The target is an HPt domain-containing protein from Myxococcota.

Target sequence: MSTTEESLFAQRAAAGALPYADLLAGRMAEIATALRDGRDQAALAALGDSTDDLEHFLRFLILIQDSVGERSPDQSLAVRDYHEHILGILEGLQPALGHADLVEVADTLEDDLAPSLRSYRDLDAAVQSALSPP

Starting binder: MNELEEKIKEAKELYKKNKGYNSRFLKLMIIAYRMYLFQFEDAEEDDEEKKEYEEELIEEIDKFIEKFKEKIKKQ

Co-folded model of the target and the binder:
């Protein structure tokens, strides 16, 4: 269902997506620092608290693909690939958490997830343009 | 509960009663609201950018609620 009002909400979500991704990236880096400092329980609690926010960002990426694809199939593919990349990092994080390998958790958050969230900046202008009114 | 939260709740209830809660609009509304909460988490209540964002969301929620109610009447 694509209406003028639906498109406006997609535009508002897209306008907020970059600041949202950047703030999540900062949280991931802070959690990694906490793990490296030995503040394990606080860091893992903060990671758990962030899962809903990460899920909402992934859901955003899924929901906009059709709308972006109406104007730009190449940009829709880029959004899909980005979503799959983030999801792959999160799936890779699960074994490290299951084994309590907190060094690997910190490395993944700092070296993979946080930079990947920040790289949404490379999609932002194109996504917003594809969702803007003609 | 502020006005934006009240409008979000109204829209959710309207959609739930009419089996519209899985609609694309409702999902995008929830995502935009979560991004607003996160983006303005540390902003003061009188922050101008925050107020403008809230007003825009409220206006669009109101418009969609009215259009959704008109669709229900025509069914």
């Amino acid at each position: 269902m694509s209406t003028t009002e639906e498109s406006l909400f997609a535009q508002r979500a897209a306008a907020g997506a970059l600041p949202y991704a950047d703030l999540l990236a900062g949280r991931m880096a802070e959690i990694a620092t906490a793990l490296r400092d030995g503040r394990d329980q606080a860091a893992l609690a903060a990671l758990g608290d962030s899962t809903d926010d990460l899920e909402h960002f992934l859901r955003f990426l899924i929901l906009i693909q059709d709308s972006v694809g109406e104007r730009s199939p190449d940009q829709s593919l880029a959004v899909r690939d980005y979503h799959e990349h983030i999801l792959g990092i999160l799936e890779g994080l699960q074994p490290a958490l299951g084994h309590a390998d907190l060094v690997e958790v910190a490395d993944t958050l700092e070296d993979d997830l946080a930079p990947s969230l920040r790289s949404y900046r490379d999609l932002d202008a194109a996504v917003q343009s594809a969702l803007s009114p003609p | 509960m502020n006005e934006l939260e009240e409008k979000i709740k109204e829209a959710k209830e309207l959609y739930k009663k009419n089996k519209g809660y899985n609609s694309r609009f409702l999902k995008l509304m929830i995502i935009a609201y979560r991004m607003y909460l996160f983006q303005f988490e540390d902003a003061e209540e009188d922050d101008e950018e925050k107020k403008e964002y809230e007003e825009e969301l409220i206006e669009e929620i109101d418009k969609f609620i009215e259009k959704f109610k008109e669709k229900i009447k025509k069914q």

Every structure and binding outcome here is computed, not measured.

## Trial 1: Glu60Met

We begin in the binder's helix 3, whose contacts are unknown because the starting design cannot be placed reliably. With Glu60Met installed, the binder is predicted to be about equivalent. Its placement remains uncertain, so the starting design stays as the parent.

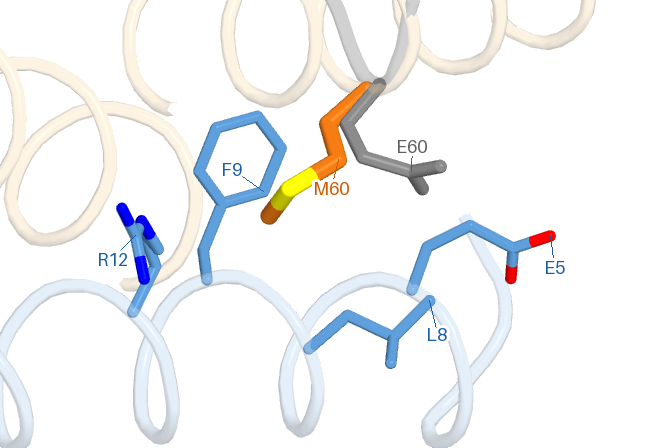
Glu60Met with target Glu5, Leu8, Phe9 and Arg12; the old side chain is gray, the new one orange and the target's residues blue. Here and below, any dashes link polar atoms that lie close in one sampled model; the text counts only contacts that most of the models share.

## Trial 2: Phe25Leu and Lys67Asn

These positions, in helices 2 and 3, likewise have no known partners. In this model, the pair improves binding and becomes the parent. A defined complex emerges: Leu25 lies against target Met1, Glu5, Glu6 and Phe9, and Asn67 hydrogen-bonds to Glu5. Either replacement could be responsible.

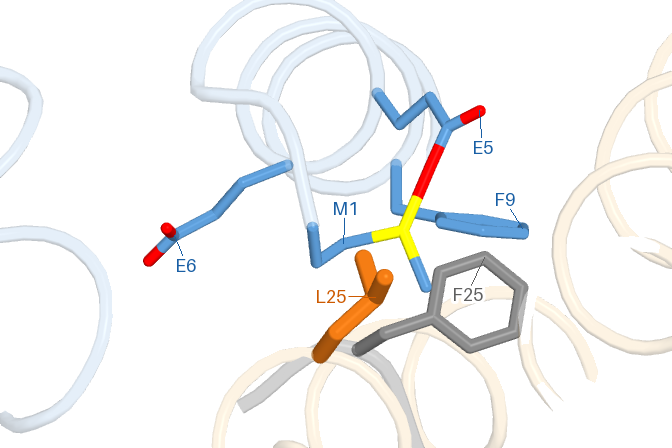
Phe25Leu with target Met1, Glu5, Glu6 and Phe9.

## Trial 3: Arg24Ile

Arg24, in helix 2, forms a salt bridge with target Glu6 and hydrogen bonds to Ser67 and the Leu63 backbone. Compared with the parent, Arg24Ile gives far looser predicted binding. The complex becomes uncertain, probably because isoleucine's side chain cannot donate hydrogen bonds.

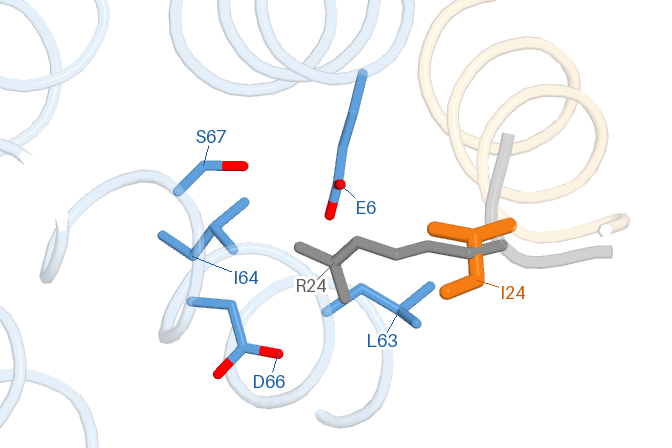
Arg24Ile with target Glu6, Leu63, Asp66 and Ser67.

## Trial 4: Glu60Asp

Glu60 rests against target Leu8 and Phe9. For Glu60Asp, the predicted outcome is essentially unchanged affinity. The shorter acid keeps Phe9 and trades Leu8 for a salt bridge with Arg12, apparently an even exchange. We keep the parent.

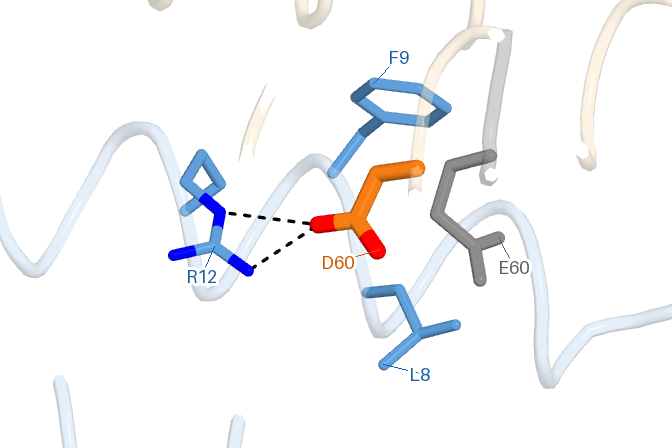
Glu60Asp with target Leu8, Phe9 and Arg12.

## Trial 5: Gln39Glu and Leu57Met

Gln39, in helix 2, touches target Pro19; Leu57, in helix 3, has no consistent partner. If we introduce both replacements, predicted binding holds steady. Glu39 leaves Pro19 and Met57 only grazes Arg12, suggesting that both positions are peripheral. Neither replacement is kept.

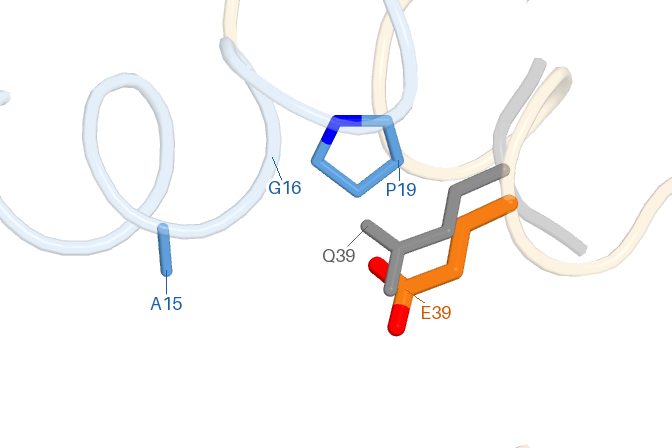
Gln39Glu with target Ala15, Gly16 and Pro19.

## Trial 6: Lys27Glu

Lys27, in helix 2, just brushes target Leu63. Lys27Glu makes the binder bind better in the prediction, and we carry it forward. Glu27 settles against Leu63 and pairs with target Arg59, so reversing the charge probably turns repulsion into attraction.

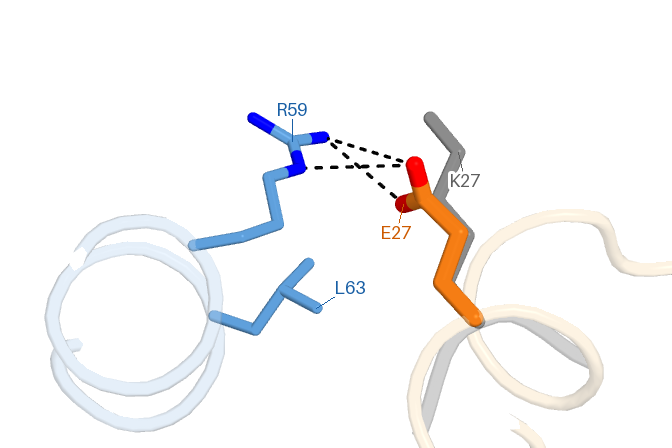
Lys27Glu with target Arg59 and Leu63.

## Trial 7: Leu25Phe

Leu25 sits against target Glu5, Glu6 and Phe9. With Leu25Phe installed, the binder is expected to be far inferior. It no longer docks reliably, even with Asn67 present. This isolates leucine's importance; the rigid ring is probably too bulky here.

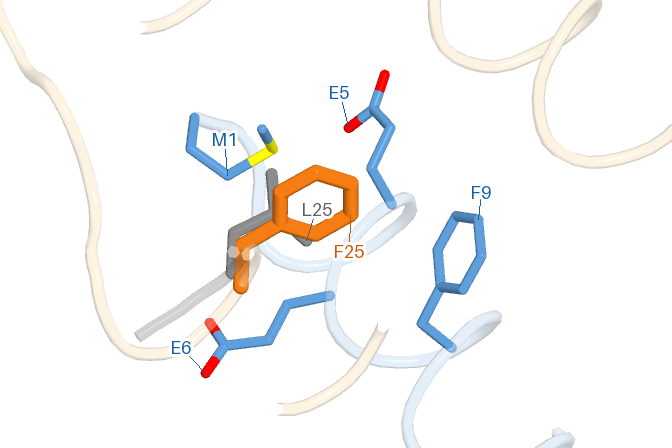
Leu25Phe with target Met1, Glu5, Glu6 and Phe9.

## Trial 8: Arg34Tyr and Asn67Lys

Arg34, in helix 2, pairs with target Asp53 and touches His56, while Asn67 hydrogen-bonds to Glu5. In this model, the replacements leave the binder worse at binding. Tyr34 keeps only His56, and Lys67 forms a salt bridge with Glu5. Losing Asp53 may matter, but we cannot separate the two effects.

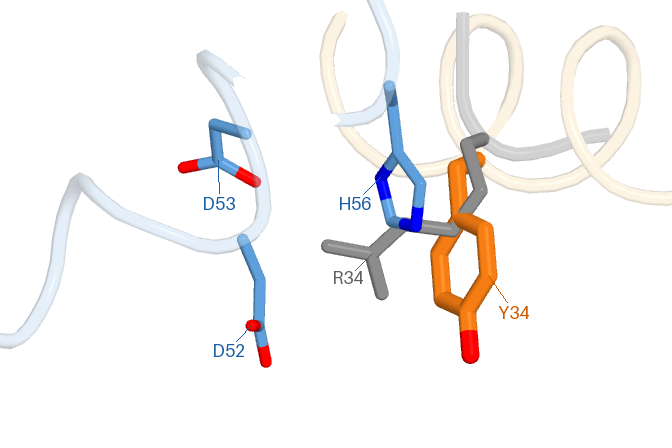
Arg34Tyr with target Asp52, Asp53 and His56.

## Trial 9: Arg24Lys, Phe38Ala and Phe64Leu

Arg24 links target Glu6 and Leu63. Phe38, in helix 2, covers target Tyr20, Leu23, Leu24, Arg27 and Asp53, and Phe64, in helix 3, meets Phe9. Compared with the parent, the trio produces tighter predicted binding, and all three are kept.

Lys24 retains the hydrogen bond to the Leu63 backbone but not the salt bridge. Ala38 touches only Tyr20, and Leu64 loses contact. Meanwhile, binder Tyr33 reaches target Phe9 and Arg12, and binder Glu41 reaches Leu23. Smaller side chains may let the helices seat better, though no single replacement can be credited.

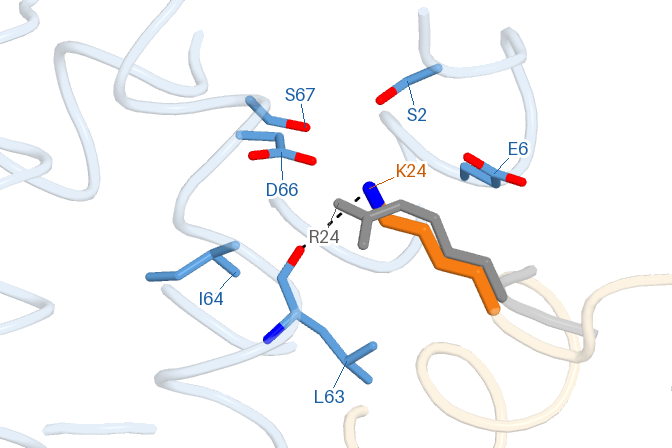
Arg24Lys with target Glu6, Leu63, Asp66 and Ser67.

## Trial 10: Tyr53Arg and Asn67Lys

Neither of these helix 3 residues now contacts the target consistently. For the pair, the predicted outcome is a large loss of affinity. Arg53 finds no partner, Lys67 pairs with target Glu5, and binder Tyr33 leaves Phe9 and Arg12. An added salt bridge evidently guarantees little.

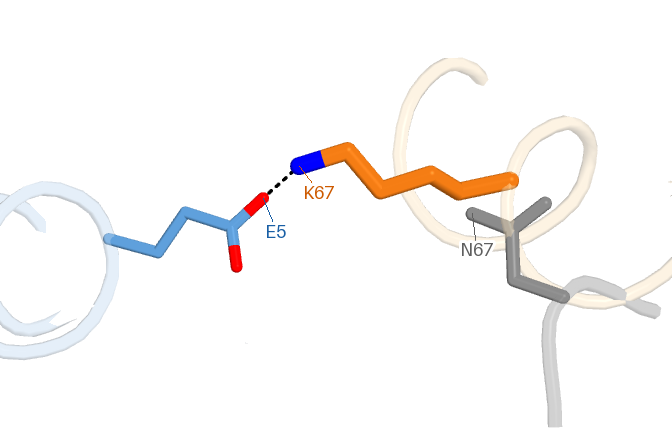
Asn67Lys with target Glu5.

## Trial 11: Leu28Lys, Ala32Trp and Tyr33Asp

In helix 2, Leu28 touches target Glu6, Ala10 and Leu63; Ala32 touches Arg12 and Ala13; and Tyr33 touches Phe9 and Arg12. If we introduce all three replacements, we expect far looser binding. No reliable complex remains. Two charges and a large ring probably disrupt a close-fitting, largely nonpolar face.

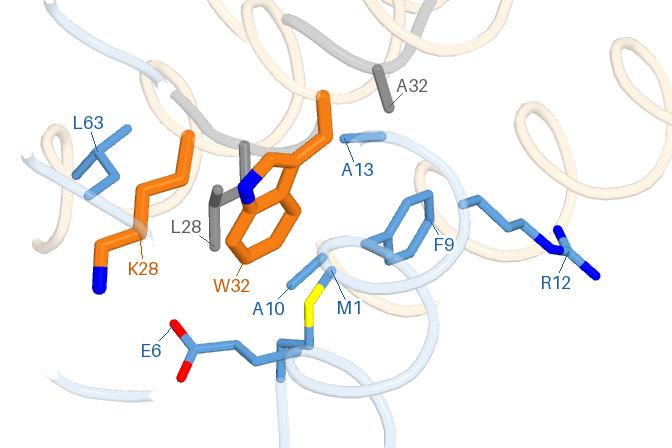
Ala32Trp and Leu28Lys with target Glu6, Phe9, Ala10, Arg12, Ala13 and Leu63.

## Trial 12: Lys24Arg and Glu41Tyr

Lys24 contacts target Glu6 and Leu63, while Glu41, in a loop, touches target Leu23 and pairs with target Arg27. These replacements make the binder bind far worse in the prediction. Arg24 regains its salt bridge with Glu6, but Tyr41 keeps only Leu23, and binder Leu28 and Tyr33 lose contacts. Removing the loop's charge is a plausible, unisolated cause.

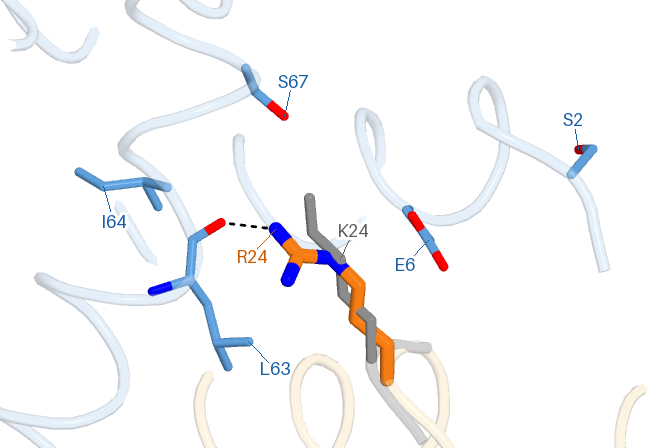
Lys24Arg with target Glu6, Leu63 and Ser67.

## Trial 13: Tyr53Arg

Tyr53 has no lasting partner on the target. With Tyr53Arg alone installed, the binder is predicted to be far inferior. Arg53 finds none either, while binder Lys24, Tyr33 and Met35 lose contacts, hinting at an indirect shift. This replacement could account for trial 10 by itself.

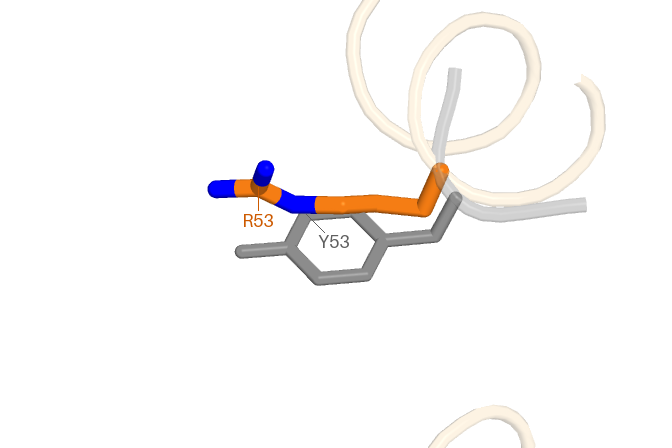
Tyr53Arg, with the old binder overlaid on the new pose and no target residue near enough to draw.

## Trial 14: Tyr53Gly

We start from the same unengaged tyrosine. In this model, Tyr53Gly leaves the binder worse at binding. Glycine also makes no contact, so the interface offers no explanation. Tyrosine may support the binder's own fold, and glycine tends to destabilize helices.

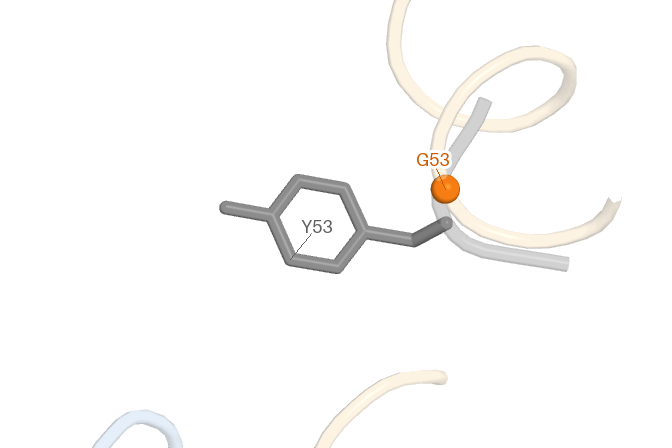
Tyr53Gly, with the old binder overlaid on the new pose and no target residue near enough to draw.

## Trial 15: Ala32Gln, Met35Trp and Ala38Leu

Along helix 2, Ala32 meets target Arg12 and Ala13, and Ala38 meets Tyr20. Between them, Met35 nestles among target Ala13, Gly16, Ala17, Tyr20, Phe57 and Phe60. Compared with the parent, the replacements give far looser predicted binding.

Gln32 adds a hydrogen bond to Arg12 and Leu38 reaches Leu23, but Trp35 loses Phe57, and binder Leu28 and Tyr33 lose contacts. The combined bulk probably pushes the helix out of place.

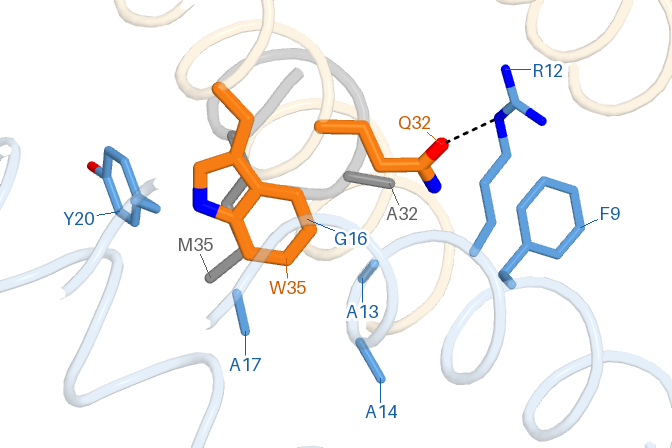
Met35Trp and Ala32Gln with target Arg12, Ala13, Gly16, Ala17 and Tyr20.

## Trial 16: Ile31Val, Met35Glu and Glu41Asp

Ile31, in helix 2, lies against target His56, Arg59 and Phe60. Met35 fills its nonpolar pocket, and Glu41 reaches target Leu23 and Arg27. For these replacements, the predicted outcome is a large loss of affinity. The binder docks differently, with all three positions disengaged. Burying a charge at 35 is a likely culprit, though the two shortened side chains may contribute.

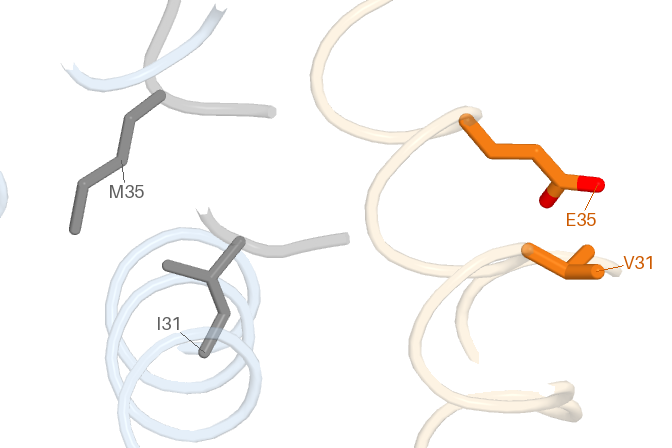
Met35Glu and Ile31Val, with the old binder overlaid on the new pose and no target residue near enough to draw.

## Trial 17: Arg34Tyr, Tyr53Arg and Glu60Met

Arg34 touches target His56, Tyr53 has no regular partner, and Glu60 only skims Phe9. If we introduce all three replacements, we see far tighter predicted binding, and we keep them.

Tyr34 stays on His56, where arginine had already lost its salt bridge to Asp53. Arg53 now hydrogen-bonds to the backbone of target Arg12 and Ala13, Met60 covers Phe9, Arg12 and Ala13, and binder Glu56 pairs with Arg12. Methionine may draw helix 3 close enough for Arg53 to engage. Each replacement was neutral or part of a loss earlier, so context appears decisive.

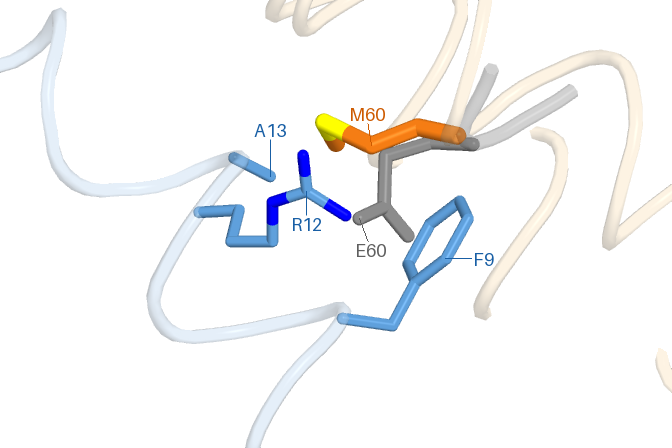
Glu60Met with target Phe9, Arg12 and Ala13, with the old binder overlaid on the new pose.

## What this target wants

Trial 17 gives the best design, with a confidently modelled interface and far better predicted binding than the start.

Final binder: MNELEEKIKEAKELYKKNKGYNSKLLELMIIAYYMYLAQFEDAEEDDEEKKEREEELIEMIDKLIENFKEKIKKQ

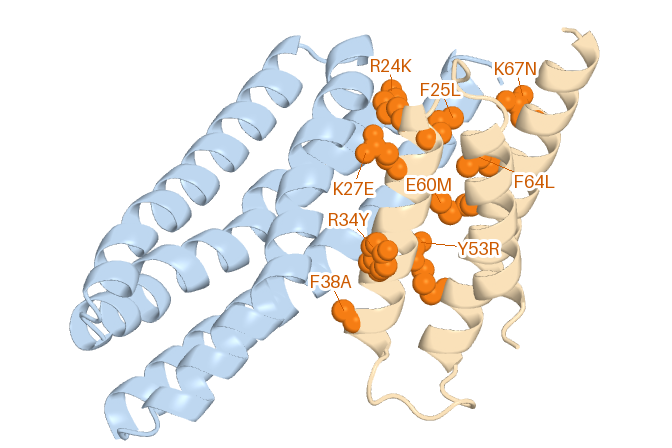
The final complex, with the target pale blue, the binder pale orange and side chains that differ from the start as orange spheres.

The predictions favor a nonpolar face of modest bulk on the binder's helix 2: Leu25 against target Phe9, Leu28 and Ile31 against Phe60, Met35 beside Tyr20, and small alanines at 32 and 38.

Around that face, they favor a hydrogen-bond donor such as lysine at binder position 24, and glutamates at 27 and 41 facing target Arg59 and Arg27. On helix 3, binder Met60 and Arg53 gather around target Arg12 and Ala13, with Glu56 and Glu59 matching the arginine's charge. That arrangement is supported only as a combination, with Tyr34 also present.

They disfavor phenylalanine at binder position 25, isoleucine at 24, glycine at 53, and arginine at 53 without its companion replacements. Combinations that add bulk or charge to the central face also fare badly in the models, even when they create a new hydrogen bond.